A phenylalanine on a helix, flanked by asparagines and close to a strand rich in isoleucine, marks this site on UPF0235 protein CO073_04015 from the Parcubacteria group. The binder is a nanobody, numbered sequentially along its chain rather than by an antibody scheme. All structures and binding outcomes here are computer predictions, not measurements.

Target sequence: MPKKIIEIKVIPRSKENKVIEEGDNKLKVKLTAPPVDNKANFALVDILAEHYQVRRGQIAIISGVKDRNKKVQIEL

Starting nanobody: EVQLAESGGGLVEPGGSLRLSCAASGRISSLVLMGWGRQAPGKQRELVATIFNDGSTDYVDSVKGRFTISRDNAKNTVYLQMNSLKPEDTAVYYCNASPVFTYNPDLSSWGQGTQVTVSS

The predicted pose of the binder on its target:
Amino acid sequence: MPKKIIEIKVIPRSKENKVIEEGDNKLKVKLTAPPVDNKANFALVDILAEHYQVRRGQIAIISGVKDRNKKVQIEL
Amino acid sequence: EVQLAESGGGLVEPGGSLRLSCAASGRISSLVLMGWGRQAPGKQRELVATIFNDGSTDYVDSVKGRFTISRDNAKNTVYLQMNSLKPEDTAVYYCNASPVFTYNPDLSSWGQGTQVTVSS
Repeated sequence: MPKKIIEIKVIPRSKENKVIEEGDNKLKVKLTAPPVDNKANFALVDILAEHYQVRRGQIAIISGVKDRNKKVQIEL
Repeated sequence: EVQLAESGGGLVEPGGSLRLSCAASGRISSLVLMGWGRQAPGKQRELVATIFNDGSTDYVDSVKGRFTISRDNAKNTVYLQMNSLKPEDTAVYYCNASPVFTYNPDLSSWGQGTQVTVSS
């Protein structure tokens, strides 16, 4: 199954959950979730699953688990 | 690499309880999660319960309210308390661990499994 690595900058504590495509496998993701523990990471997985129309099991945060700049692997 | 050792499986009547244990050793400092999956005969392995490094947990819907995952950080051991067991819970239960934040079983390390049989 094809895999895609996406570079993501997370902006927590936003007014809305929103995915903004910045081209070349780069996203800016606004999350209402706070940057506390894994709350933002759970929210990120959920919004990406909706955005790409995939299951949670097709998404992995492979680097930057505790960082706003993350690399995410998606199986499409 | 991570080594995982499960224990606590057995035969139990419907409505009964079991507690599974999984001890982790090796390269454990980078783990983001530990958890449990299960595989019933003729079925694919499914994730059941996950505990993340911050203590947050996730469960598959079919076990919510019946199973509780917990962790002893000093022993690098994760537990699965299984209450109100049903025949459909019969499976080999496998411990898993991963250094990435994921629900993808292919990105986890897995133990050898412990059999749980729920039968009248």

At the outset, the binder's CDR2 meets the target's D37, N38, F42 and R56, while CDR3 reaches both the helix bearing F42 and the strand from I59 to I62. Each trial mutates the running best and is compared with it. Mutations are always in the binder.

What happens when CDR3 takes two acidic residues, Y103D and N104E? Predicted affinity falls sharply. Y103 lies against the target's R56 and N104 hydrogen-bonds to its E75, but the variant cannot be placed reliably on the target. Losing the ring and bringing a negative charge near E75 could both hurt, and this trial cannot separate them.

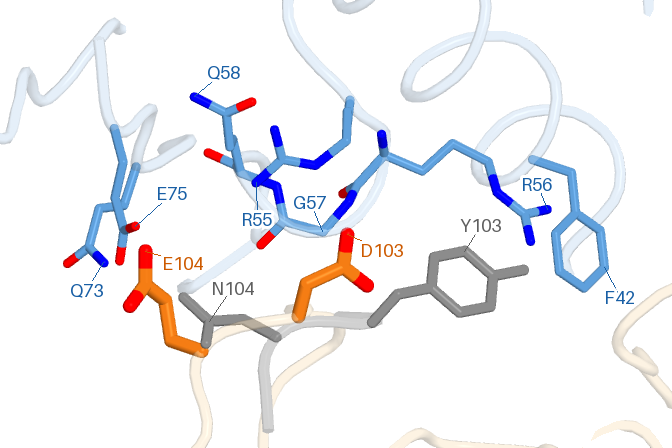
Y103D and N104E laid onto the earlier pose near R56 and E75, with old side chains gray, new ones orange and target residues blue. Only one of the repeated predictions is pictured each time, with dashes for its possible hydrogen bonds; only those that persist from model to model count as bonds in the text.

How does F52D fare in CDR2? It ranks far lower. The binder's F52 rests on the target's F42, and with aspartate the model finds no dependable binding mode. A small charged group is probably a poor partner for that nonpolar ring.

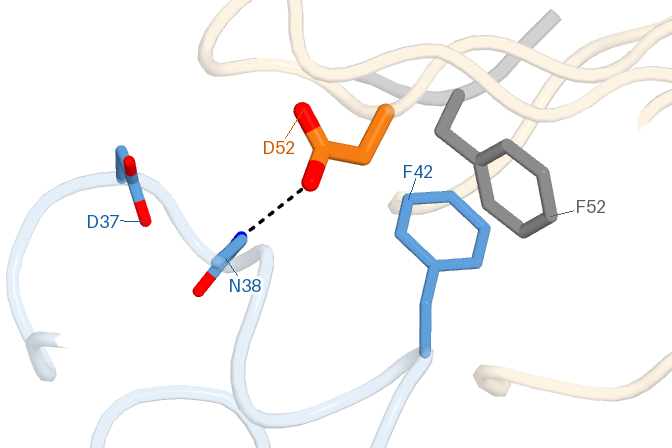
F52D beside the target's D37, N38 and F42.

What does Y103N do on its own? It is predicted to impair binding severely, leaving the position of the nanobody uncertain. With N104 untouched and no charge added, the loss traces to replacing the tyrosine. A short amide likely cannot match the broad face that a ring offers to the target's R56.

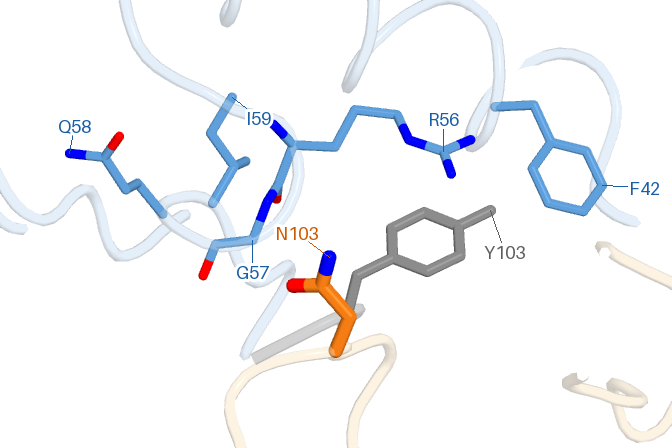
Y103N laid onto the earlier pose near the target's F42, R56 and G57.

What comes of F101E in CDR3? Predicted affinity drops steeply. F101 nestles among the target's N38, N41, F42, V45 and I61, and its backbone hydrogen-bonds to that of I61. The glutamate variant yields no trustworthy complex, plausibly because it puts a charge into a partly greasy hollow that the ring had filled.

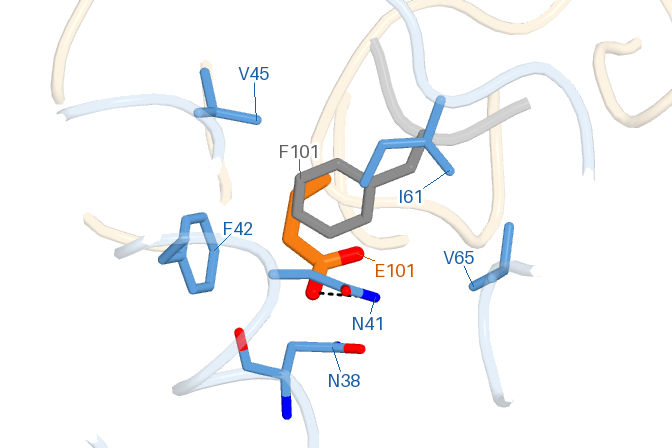
F101E among the target's N38, N41, F42, V45 and I61.

How does N53D in CDR2 compare? It ranks higher and becomes the running best. Aspartate keeps the hydrogen bond that asparagine makes to the target's N38 and adds a salt bridge to K66. The two side chains are nearly the same shape, so the new charge pairing is the likeliest source of the gain in this design.

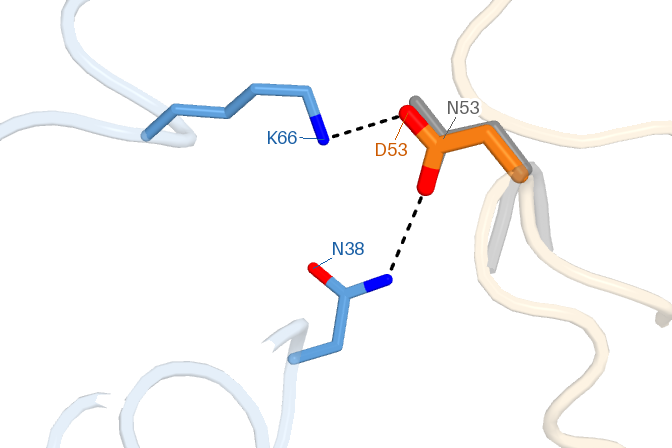
N53D with the target's N38 and K66.

What is the effect of L107R, further along CDR3? Predicted affinity falls, and leucine stays. L107 only grazes the target's A60 and Q73, whereas arginine lies against A60 and hydrogen-bonds to Q73. The contacts look better, so they do not explain the lower rank.

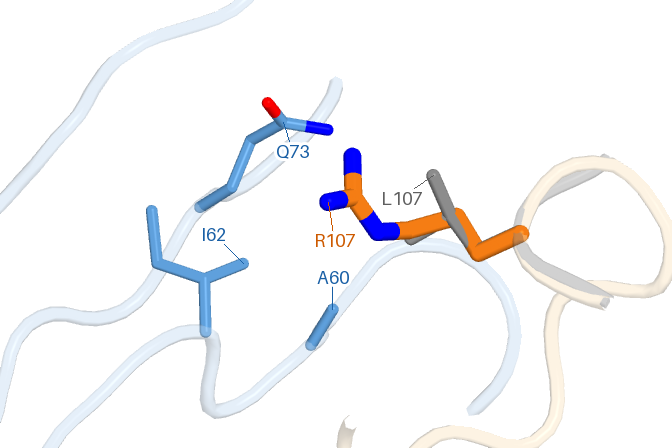
L107R near the target's A60, I62 and Q73.

And L107V at the same position? This mutation ranks much lower. The shorter valine gives up leucine's light touch on the target's A60 and Q73 and makes no lasting contact of its own. That seems too little to account for so large a drop, and an effect on the shape of the loop is one possibility.

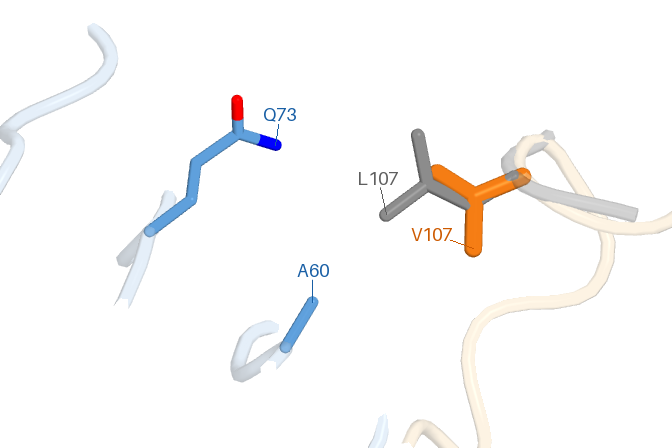
L107V near the target's A60 and Q73.

What follows from F52S in CDR2? The mutation is predicted to impair binding greatly. Serine leaves the target's F42 to touch and hydrogen-bond with N38. The binder's T50 and D58 now meet F42 and its S56 meets N38, while its V32 and V100 lose hold of the target's V65 and I62. The interface appears to shift without the ring, and the new contacts do not compensate.

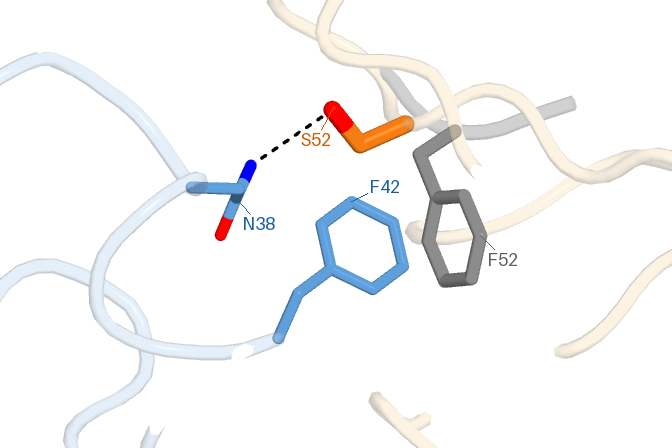
F52S beside the target's N38 and F42.

What does Y103F do in CDR3? Predicted affinity rises, and the mutation is carried forward alongside N53D. Tyrosine packs on the target's R56, while phenylalanine packs on both R56 and F42. Removing the hydroxyl keeps the flat aromatic face and may let it settle closer to the nonpolar F42.

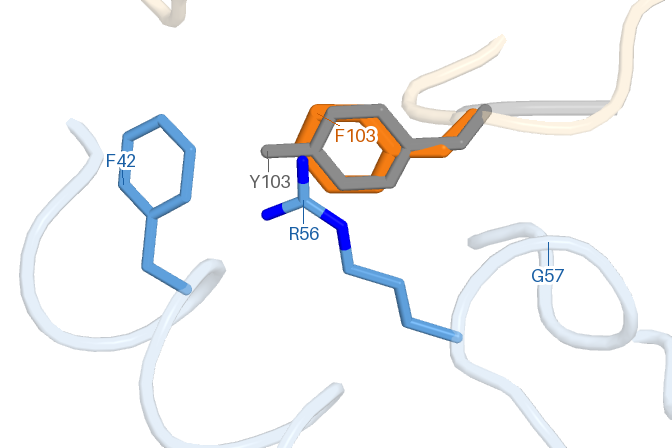
Y103F with the target's F42, R56 and G57.

How do V100A and F103I fare together in CDR3? The pair ranks far below the running best. Alanine still touches the target's I62, as valine does. Isoleucine lies on R56 and G57 but loses F42, and the salt bridge from the binder's D58 to R56 disappears. Less bulk at 100 and a missing ring at 103 are both plausible causes, and neither is isolated here.

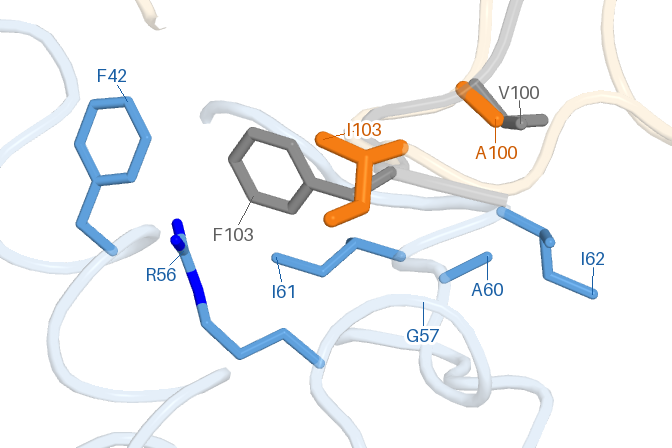
V100A and F103I near the target's F42, R56, G57 and I62.

What about F52M in CDR2? Predicted affinity falls a long way, and no convincing arrangement of the two proteins emerges. Methionine is fairly large and nonpolar, but it is flexible and has no ring. This suggests that the contact with the target's F42 depends on aromatic shape as well as greasiness.

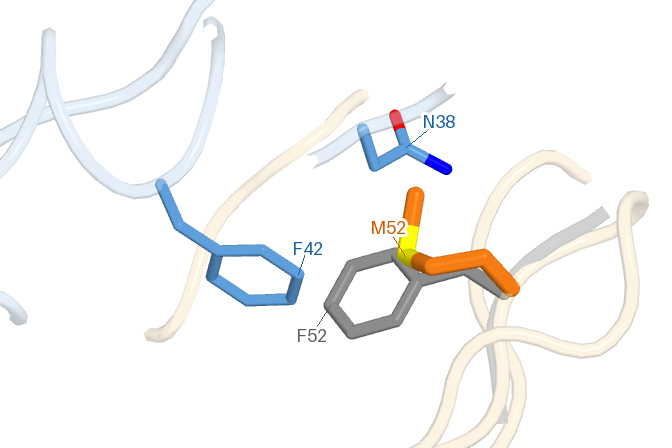
F52M beside the target's N38 and F42.

What happens with V32I in CDR1 and V100F in CDR3? Together they are predicted to improve binding, and both join the running best. V32 only brushes the target's V65, whereas the longer isoleucine packs against it. Phenylalanine at 100 keeps valine's partner, the target's I62. Larger nonpolar side chains may cover these hydrophobic residues more fully, though the credit belongs to the pair.

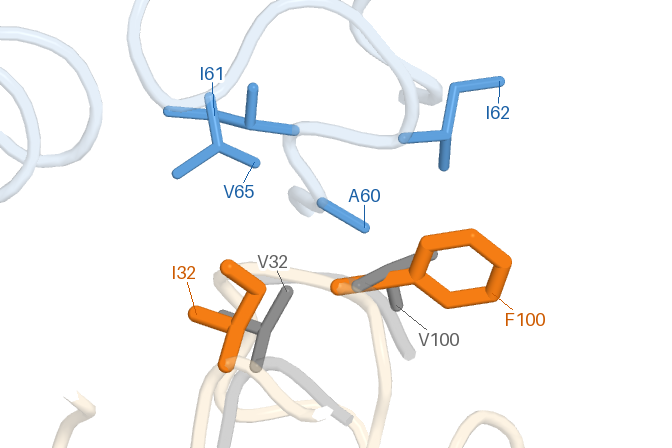
V32I and V100F near the target's I62 and V65.

Where does F52Y rank? It ranks lower, so phenylalanine stays. Tyrosine still packs on the target's F42, and the binder's F103 gains a contact with V45, but the salt bridge between the binder's D58 and the target's R56 is lost. The hydroxyl may nudge the interface out of place. The setback is milder than with aspartate, serine or methionine, which fits a preference for a ring.

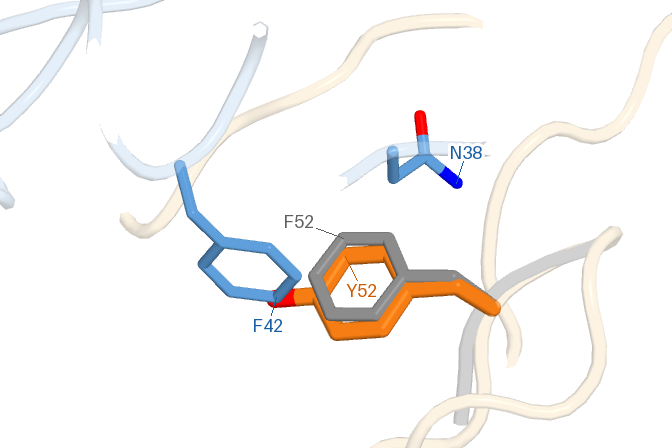
F52Y beside the target's N38 and F42.

What does P99S change in CDR3? Predicted affinity stays about level, and the mutation is not kept. Neither proline nor serine makes a persistent contact with the target. The loop apparently does not depend on proline's rigidity at this position.

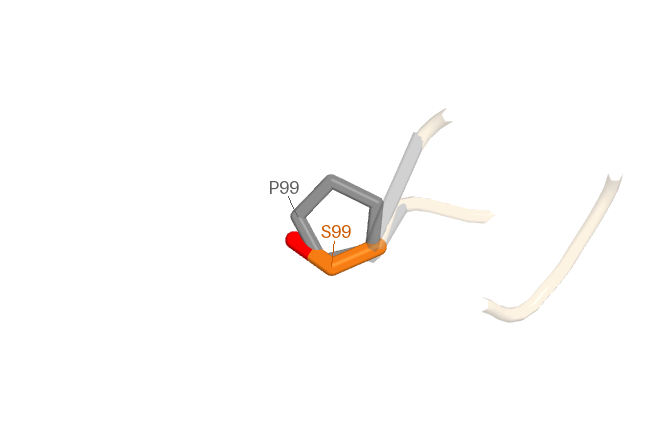
P99S, with no target residue close enough to be drawn.

How does F101I turn out in CDR3? It is predicted to impair binding heavily. In the running best, F101 touches the target's N38, N41, F42, V45, I61 and V65. Isoleucine keeps N41, I61, V65 and the backbone hydrogen bond to I61, but loses N38, F42 and V45. The binder's T102 and N104 also lose their hydrogen bonds to the backbone of the target's I59 and G57, and F103 comes off F42. Taken with the glutamate result, this suggests that the ring both fills the hollow and seats the rest of the loop.

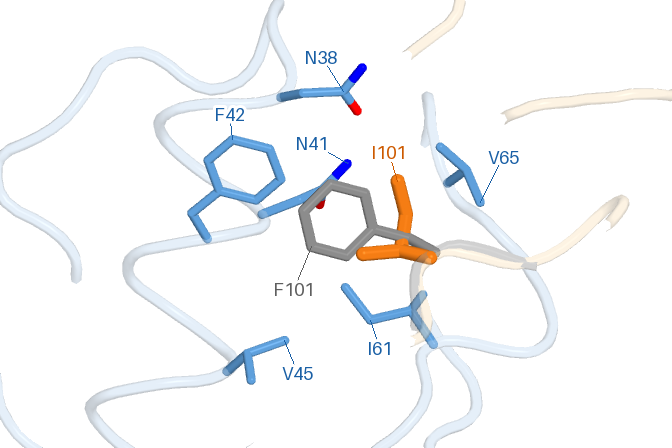
F101I among the target's N38, N41, F42, V45, I61 and V65.

What happens when P105L and L107R enter CDR3 together? The design ranks about the same, and neither mutation is retained. Position 105 has no stable target contact with either residue. Arginine at 107 again hydrogen-bonds to the target's Q73, replacing leucine's faint contact with A60 and Q73. L107R alone ranked lower earlier, but the running best has changed since, so P105L cannot be credited with offsetting it.

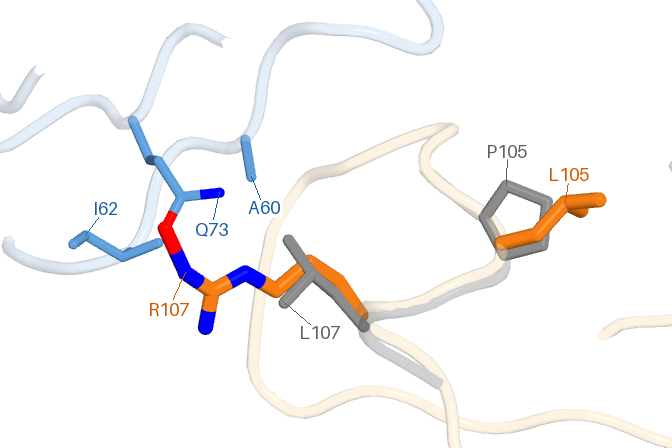
P105L and L107R, with the target's A60, I62 and Q73.

What does the reversal D53N do in CDR2? Predicted affinity is essentially unchanged, and aspartate stays. Asparagine keeps the hydrogen bond to the target's N38 and gives up the salt bridge to K66. The earlier advantage of aspartate does not reappear, perhaps because the added nonpolar packing elsewhere makes the bridge matter less.

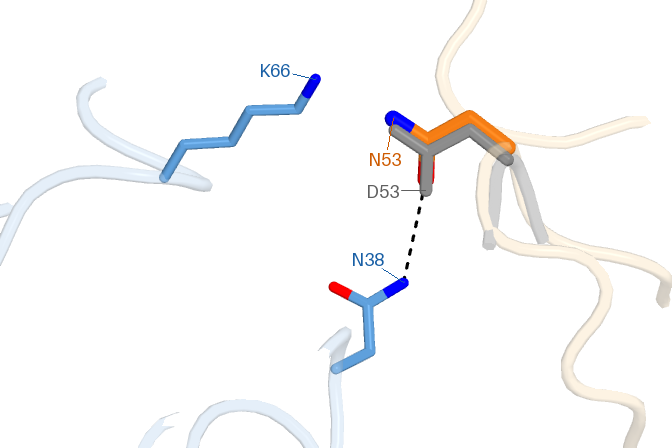
D53N with the target's N38 and K66.

How does F103M compare in CDR3? It ranks below the running best. Phenylalanine sits against the target's F42 and R56, whereas methionine only skims F42, G57 and I59 and leaves R56. As the other variants at 103 also suggest, a flat ring seems best able to lie along the arginine while reaching F42.

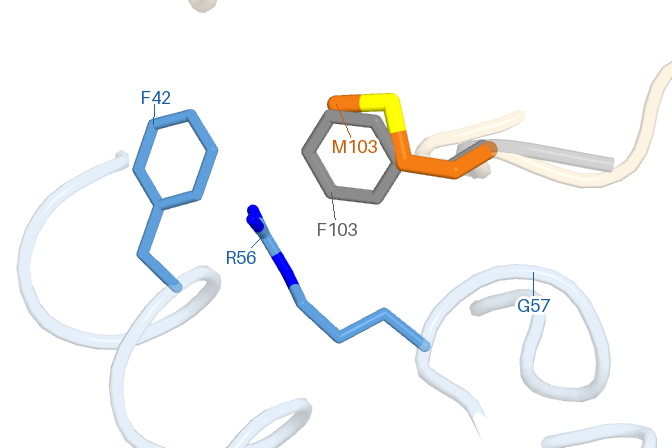
F103M near the target's F42, R56 and G57.

And D53S in CDR2? Predicted affinity holds roughly steady, and the running best is kept. Serine loses both the hydrogen bond to the target's N38 and the salt bridge to K66, with no steady contact in their place. In this design, the polar contacts of position 53 appear to contribute little.

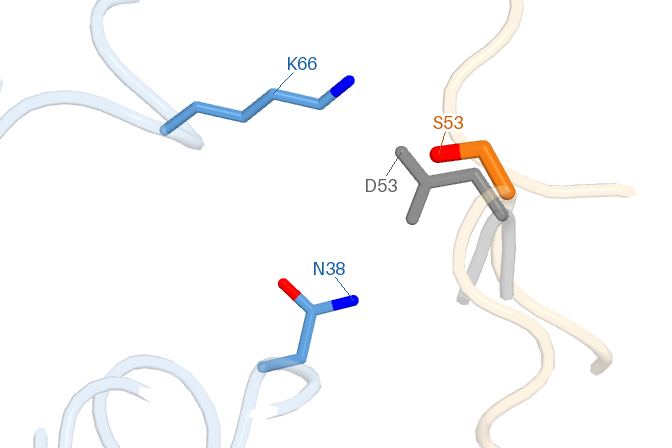
D53S near the target's N38 and K66.

Which design is best overall? It carries V32I, N53D, V100F and Y103F, ranks far higher than the starting nanobody, and has a confidently modelled interface.

Final sequence: EVQLAESGGGLVEPGGSLRLSCAASGRISSLILMGWGRQAPGKQRELVATIFDDGSTDYVDSVKGRFTISRDNAKNTVYLQMNSLKPEDTAVYYCNASPFFTFNPDLSSWGQGTQVTVSS

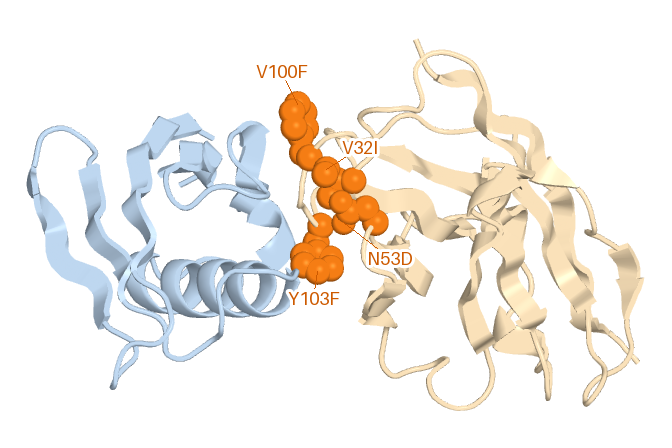
The final complex, with the target pale blue, the binder pale orange and the side chains that differ from the start as orange spheres.

What, then, does this target want from a binder? The predictions favor phenylalanines gathered around the target's F42. The binder's F52 rests on that ring, F101 fills the hollow between the helix and I61, and F103 spans F42 and R56. Beside them, the larger nonpolar pair I32 and F100 is favored against the target's V65 and I62.

Polar contacts surround this core in the model. The binder's D54 hydrogen-bonds to the target's N38, D58 pairs with R56, and F101, T102 and N104 bond to the target's backbone at I61, I59 and G57, with N104 also reaching E75. Their individual worth is not isolated. Aspartate at 53 helps in an early design but later proves replaceable by asparagine or serine, and position 99 tolerates serine.

The predictions argue against charged, small polar or aliphatic replacements for the three central rings, and even tyrosine ranks below phenylalanine at 52 and 103. They also favor leaving leucine at 107, where valine is costly and arginine's extra hydrogen bond brings no predicted gain.